# Minibinder mutations against BolA-like protein 2

The target is BolA-like protein 2 from Muroidea.

Target sequence: MELSADYLREKLRRDLEAEHVEVEDTTFNRCATSFRVLVVSAKFEGKPLLQRHRLVNECLAEELPHIHAFEQKTLTPEQWTQEWRKCGTQA

Starting binder: QSDIRAFLNVLIQYVEAIIEEGDLSEESLRSAIDEAAEFIASRKGGESAREIIKSLLSGLSGSEIKKLFEKAGLEADDADAFYRQLESYARQ

Folding the sequences together gives this model.
Amino acid sequence: MELSADYLREKLRRDLEAEHVEVEDTTFNRCATSFRVLVVSAKFEGKPLLQRHRLVNECLAEELPHIHAFEQKTLTPEQWTQEWRKCGTQA
Amino acid sequence: QSDIRAFLNVLIQYVEAIIEEGDLSEESLRSAIDEAAEFIASRKGGESAREIIKSLLSGLSGSEIKKLFEKAGLEADDADAFYRQLESYARQ
């Protein structure tokens, strides 16, 4: 099984029909394959955060046992737009 | 062990989600344990979740585990209570 950032990004994008996916390889050493992911998908709309994380975990069920540390953020498109606003001050 | 690590990763994810949503309670934390255990059980068969949790509890000190919970965002008292919930789950 090949576990690369590109592999995970493409799988998450397709399976969750994601508008945006970022995957960072945070592997510290050779035996500790680790990733941080950001997934933006309309499939997350109306779901509590735990359920959104569950969707990602279900998508990656075969890969997770081989990952040492896995961190995720799951955003709706609206939440993603809000993140792109600068730490917004309004005058 | 990969199964122990997978359980811990999923458990921490769910705790972080509960905290971020402001839904922290004894009941929501128990749900996090149940959901993480079900994730493992669906892969390994039904008996194995308790065995994995027992292995986690014997393989890491309580102090190490509570520090992981604190890094996830639990206050020290909540991390202690959550550790006791996890311990109780393993005994059932």

All structures are computed, and each effect on binding is judged from the modelled interface rather than measured.

## Trial 1: E20R, E21R, E35R, F39Y

Combining E20R and E21R in helix 1 with E35R and F39Y in helix 2 gives a much poorer predicted binder, with no reliable pose. In the starting design, E20 and E21 lie against target L49, E35 forms a salt bridge with target R54, and F39 rests on target N57, A61 and L64. Arginine at 35 would turn attraction into repulsion, a plausible but unisolated cause. The starting design remains the parent.

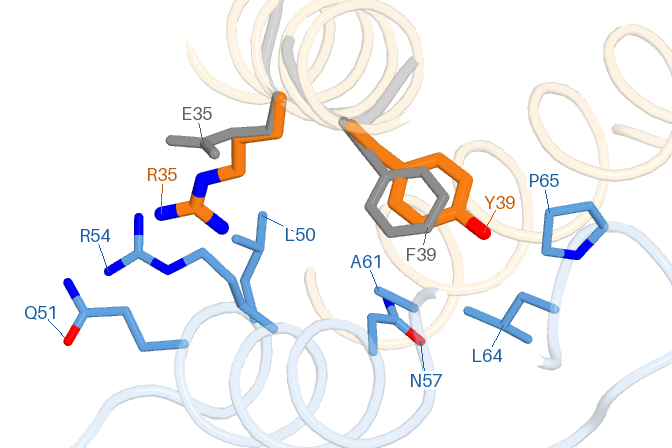
F39Y and E35R, overlaid on the parent's pose near target R54, N57 and L64, with old side chains gray, new ones orange and target residues blue. Here and below, any dashes link polar atoms that lie close in one sampled model; the text counts only contacts that most of the models share.

## Trial 2: S42R

S42R, in helix 2, brings a large predicted gain. The short serine makes no lasting contact, whereas arginine reaches target E58 and forms a salt bridge. This pairing appears to outweigh the nearby positive charge of target R54. The variant becomes the parent.

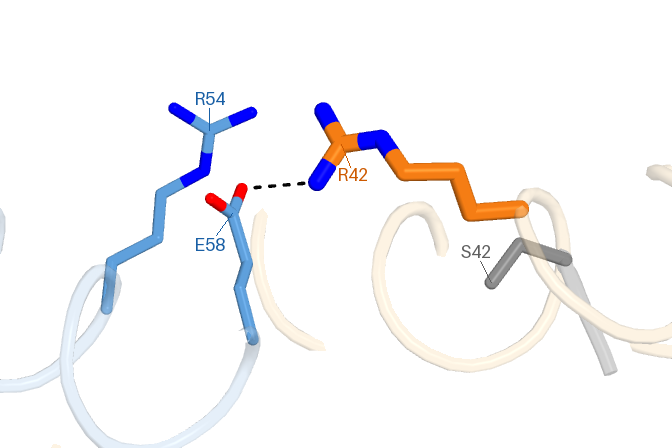
S42R with target R54 and E58.

## Trial 3: Q13I, Y14E, E20K, R42E

The calculation strongly disfavors Q13I, Y14E, E20K and R42E together, and cannot place the variant with confidence. In the parent's helix 1, Q13 hydrogen-bonds to target N57, Q72 and the F70 backbone, while Y14 covers target L50, H53 and R54 and also bonds to N57. Isoleucine cannot make those side-chain bonds, and glutamate lacks the ring. R42E also reverses the charge facing target E58, so several explanations compete.

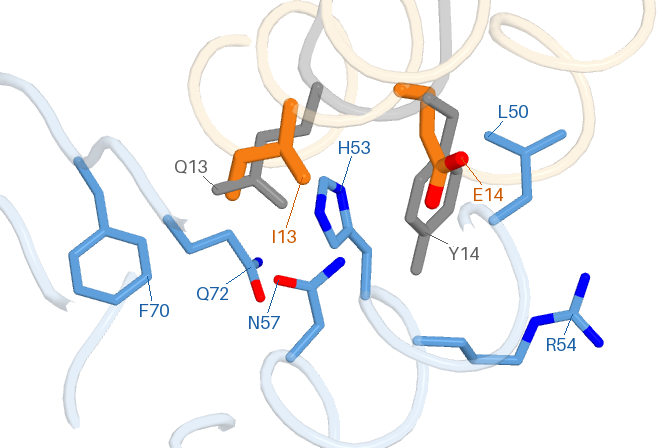
Q13I and Y14E with target L50, H53, N57 and Q72.

## Trial 4: D3N, Y14I, F39I, R42L

A large predicted loss follows D3N, Y14I, F39I and R42L, leaving no dependable pose. Binder D3, early in helix 1, only grazes target P65. The other mutations remove the aromatic rings flanking target N57 and the charge paired with target E58. Hydrophobic character alone may be insufficient at these sites.

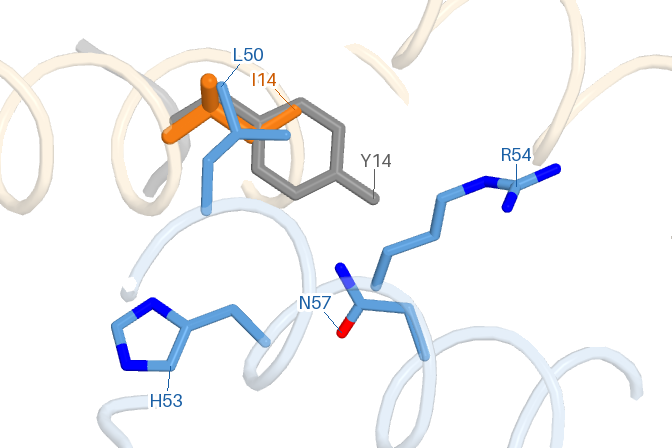
Y14I, overlaid on the parent's pose, with target L50, H53, R54 and N57.

## Trial 5: S2K, R5M, A17L, R43E

With S2K, R5M and A17L in helix 1 and R43E in helix 2, the design is a far poorer predicted binder, and its placement is uncertain. In the parent, S2, R5 and R43 touch target P65, H68 and A61, respectively, and A17 fits against target L49 and L50. Leucine may crowd that spot, although its effect cannot be separated from the rest.

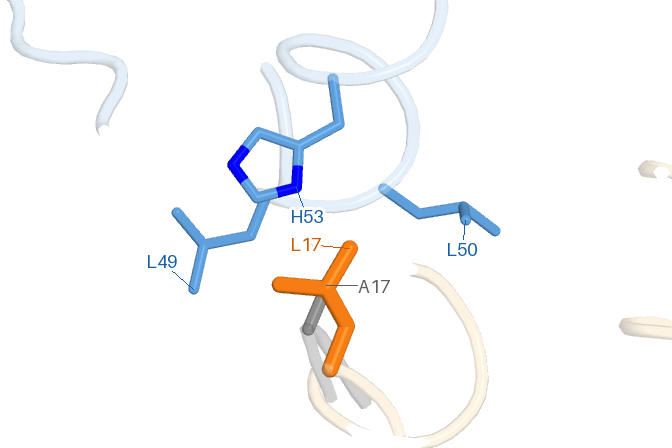
A17L with target L49, L50 and H53.

## Trial 6: E21D, R43L

E21D with R43L is disfavored by the calculation. The shorter aspartate, late in helix 1, keeps the packing and backbone hydrogen bond with target L49 but no longer reaches target P48. L43 retains target A61 and adds P65. Elsewhere, binder R5 leaves target H68, and binder N9 loses its bond to the target I67 backbone, so the added packing may not cover the losses.

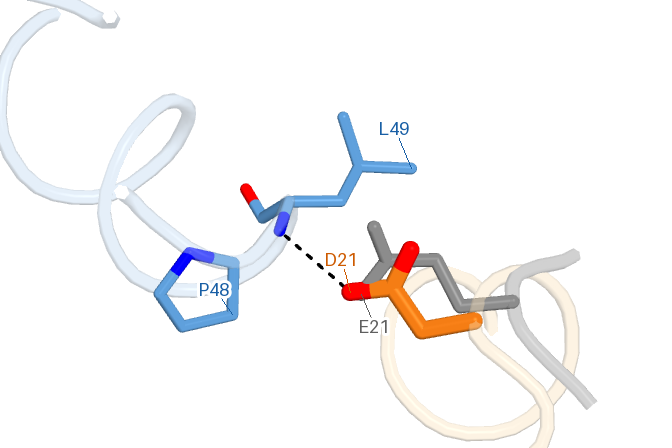
E21D with target P48 and L49.

## Trial 7: Q85L

Q85L, in helix 5, produces a large predicted loss. Neither glutamine nor leucine makes sustained contact with the target, yet the salt bridge from binder R42 to target E58 disappears. The contacts do not explain how this mutation exerts its effect.

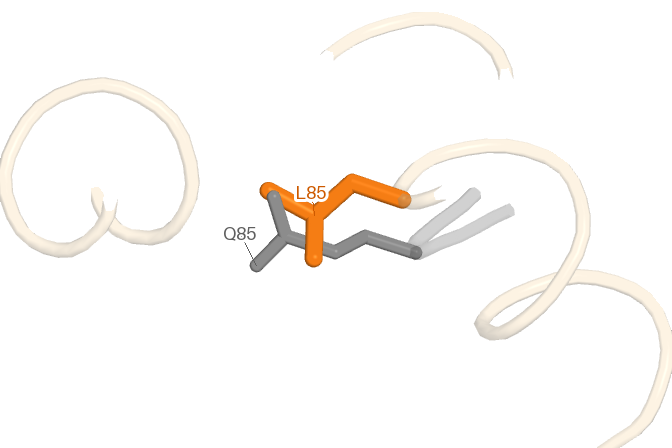
Q85L, with no target residue near enough to be drawn.

## Trial 8: R5S, A6W, N9H, F39I

The set R5S, A6W, N9H and F39I is heavily disfavored, and no trustworthy pose emerges. In the parent's helix 1, R5 meets target H68, A6 sits against target P65, and N9 hydrogen-bonds to the backbone of target I67 and H68. Tryptophan may be too bulky here, histidine may not reproduce the amide's bonds, and F39I again removes a ring from the interface.

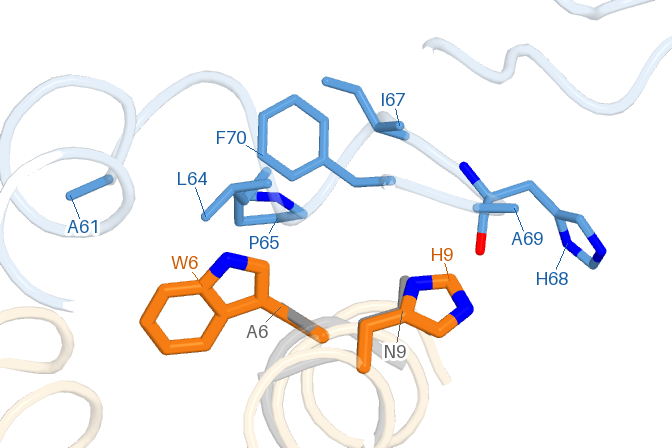
N9H and A6W, overlaid on the parent's pose, with target L64, P65, I67 and H68.

## Trial 9: A6L, V10I, I18L, E35F

A6L, V10I, I18L and E35F together make a better predicted binder. In helix 1, L6 extends the alanine's contact with target P65 to L64, I10 stays marginal, and L18 keeps the packing on target L50. In helix 2, F35 gives up a hydrogen bond to target Q51 and the salt bridge with R54, and instead lies across target L50, Q51 and R54.

Binder E38 takes over that salt bridge and R43 reaches target P65, while the contacts of S2 and R5, and the bond from N9 to target I67, are lost. Broader nonpolar packing with a preserved charge pair may explain the gain, but no single mutation can be credited. All four are carried forward.

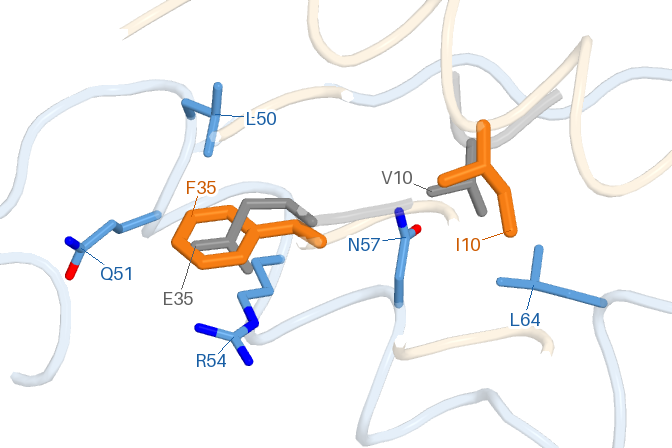
E35F and V10I with target L50, Q51, R54, N57 and L64.

## Trial 10: E21D, G22Q

The calculation favors E21D paired with G22Q. As in trial 6, aspartate keeps its hold on target L49 and gives up P48. Binder position 22, in the following loop, has no persistent target contact before or after. The contacts leave the gain unexplained, and the opposite outcomes with E21D suggest that context matters. Both mutations join the parent.

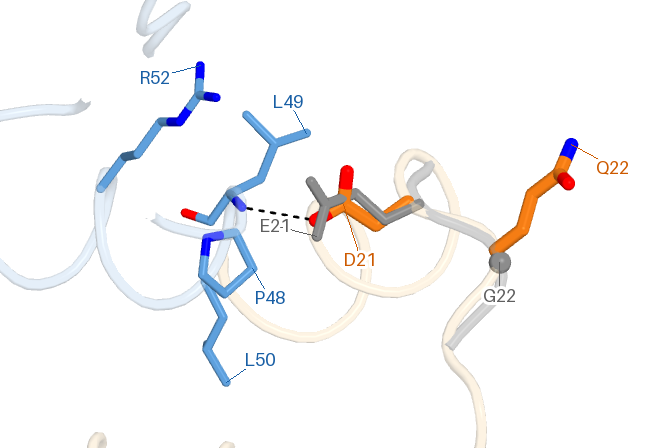
E21D and G22Q with target P48, L49, L50 and R52.

## Trial 11: Y14K, R43Q

Y14K with R43Q gives a much poorer predicted binder. Lysine still lies along target L50 and H53 and hydrogen-bonds to H53, but lacks the tyrosine's contacts with target R54 and N57. Position 43 remains peripheral. The binder shifts, pulling L6 off target L64 and P65 and breaking the bond from Q13 to target N57. This suggests that Y14 helps seat helix 1, though R43Q may contribute.

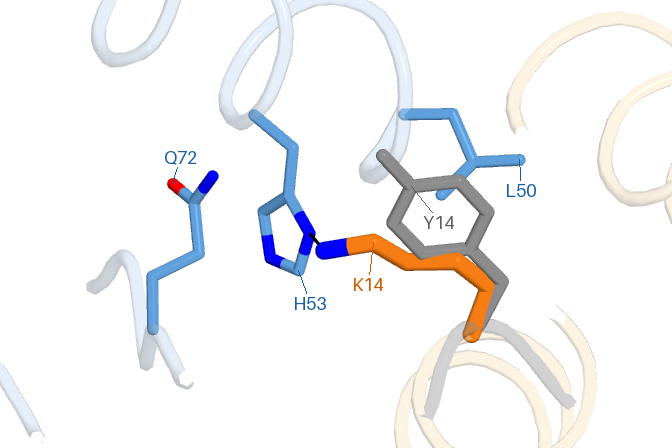
Y14K, with the parent overlaid on the new pose, near target L50, H53 and Q72.

## Trial 12: S31Q, R43L

S31Q and R43L, both in helix 2, cause a large predicted loss with no convincing pose. In the parent, S31 only brushes target L50, and R43 skims target A61 and E62. Such light contacts offer little explanation.

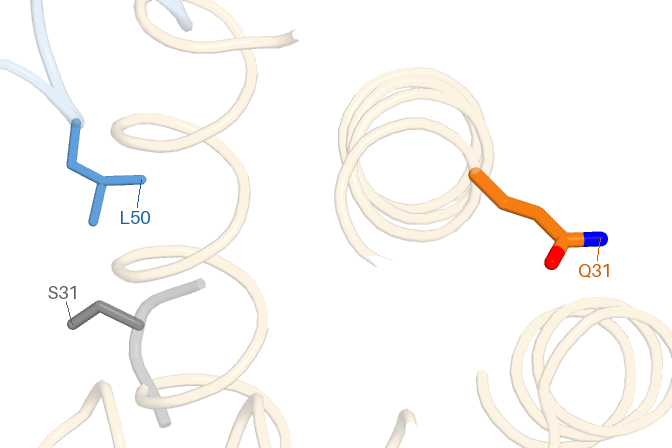
S31Q, overlaid on the parent's pose, with target L50.

## Trial 13: R5H, Y14P, L18E, E20D

Introducing R5H, Y14P, L18E and E20D into helix 1 is strongly disfavored, and the pose is unresolved. Proline removes the ring that covers target L50, H53 and R54, and tends to break helices. L18E puts a charge where leucine met target L50. Either could matter more than the changes beside target H68 and L49, but none is tested alone.

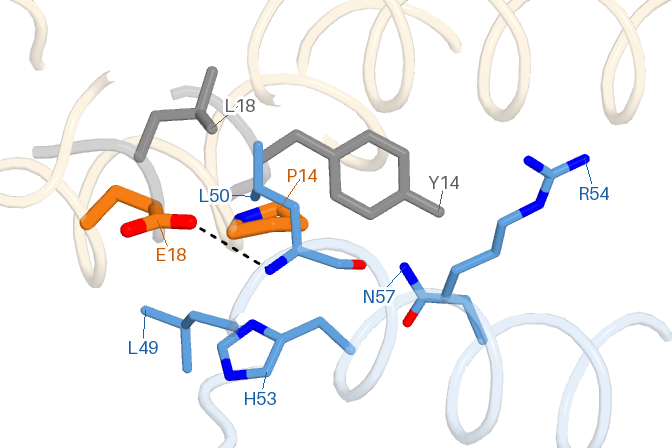
Y14P and L18E with target L49, L50, H53, R54 and N57.

## Trial 14: R43L

R43L alone yields a far poorer predicted binder that cannot be placed reliably. It could therefore account for trial 12 and may have contributed to trial 6. Arginine's faint contacts with target A61 and E62 do not explain so large an effect, although its charge may suit this acidic edge of the site.

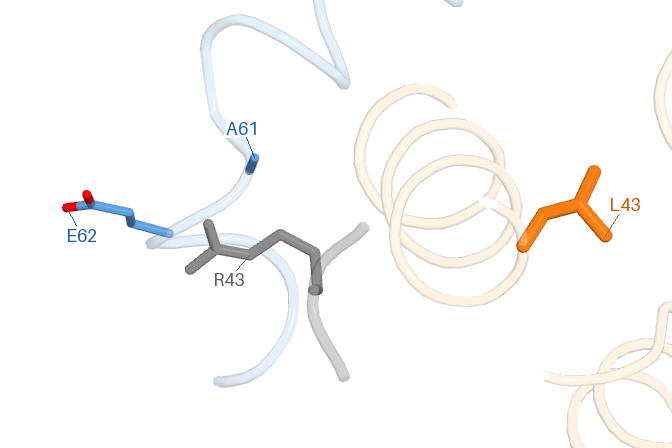
R43L, overlaid on the parent's pose, with target A61 and E62.

## Trial 15: L6W, E20V, A32F, E38D

L6W, E20V, A32F and E38D amount to a large predicted loss, again without a credible pose. Tryptophan may overfill the space beside target L64 and P65, as may phenylalanine where A32 of helix 2 approaches target L50. Valine alters the contact with target L49, and aspartate may fall short of target R54. Their individual effects are unknown.

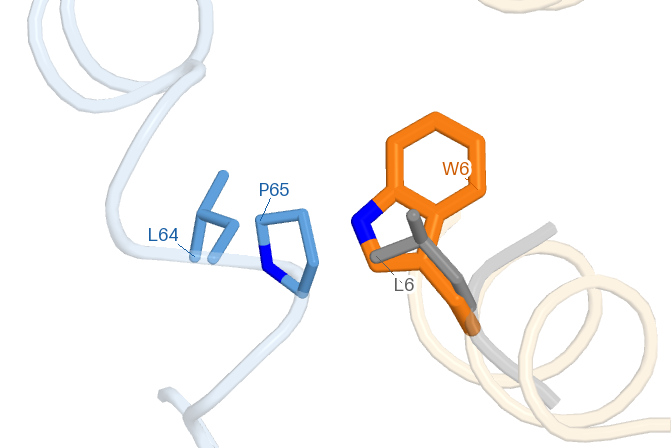
L6W, overlaid on the parent's pose, with target L64 and P65.

## Trial 16: F39Y

F39Y leaves predicted binding about unchanged. Tyrosine stays against target N57 and adds a hydrogen bond to its backbone, but loses the phenylalanine's packing on target A61 and L64. Binder A17 gains contact with target L50. These changes appear to cancel, and the parent keeps F39.

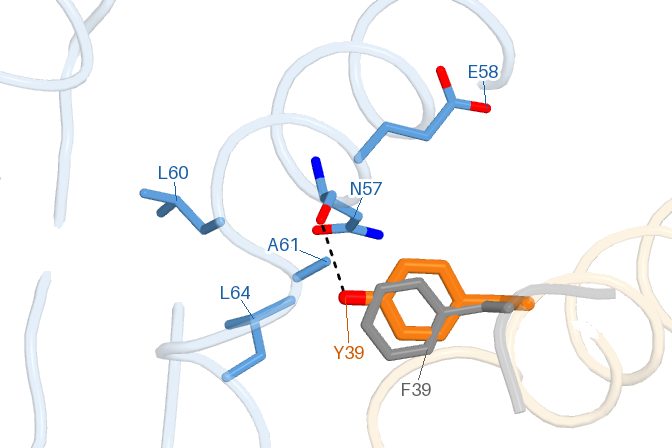
F39Y with target N57, A61 and L64.

## Final design and target preferences

The best design comes from trial 10 and carries A6L, V10I, I18L, E21D, G22Q, E35F and S42R. It is a much better predicted binder than the starting design, with a confidently modelled interface.

Final sequence: QSDIRLFLNILIQYVEALIEDQDLSEESLRSAIDFAAEFIARRKGGESAREIIKSLLSGLSGSEIKKLFEKAGLEADDADAFYRQLESYARQ

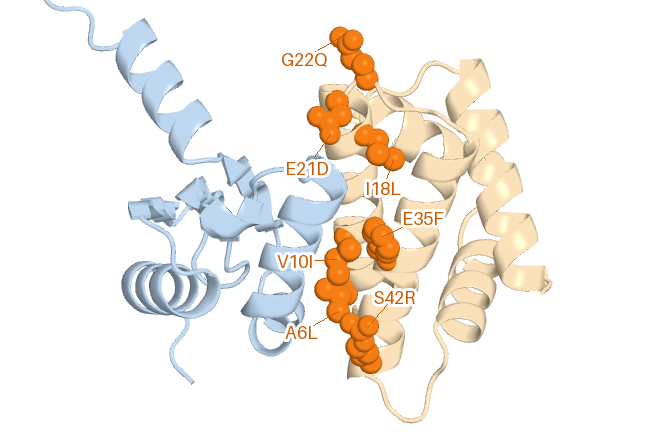
The final complex, with the target pale blue, the binder pale orange and side chains that differ from the start as orange spheres.

The predictions favor an interface carried by binder helices 1 and 2. A17, L18 and F35 supply nonpolar cover for target L49 and L50, with E20 and D21 also against L49, while L6 covers target L64 and P65. Aromatic rings suit the center, with tyrosine at 14 and either phenylalanine or tyrosine at 39. The amides of N9 and Q13 provide hydrogen bonds to the target H68 backbone and to target N57 and Q72. Charges are complementary, with binder E38 facing target R54 and binder R42 facing target E58. Only S42R is shown to bring a predicted gain by itself.

The calculation disfavors R43L and Q85L individually, despite little or no direct contact. It also disfavors every variant that replaces Y14 or R42, puts isoleucine at 39 or puts tryptophan at 6, although these mutations always appear alongside others.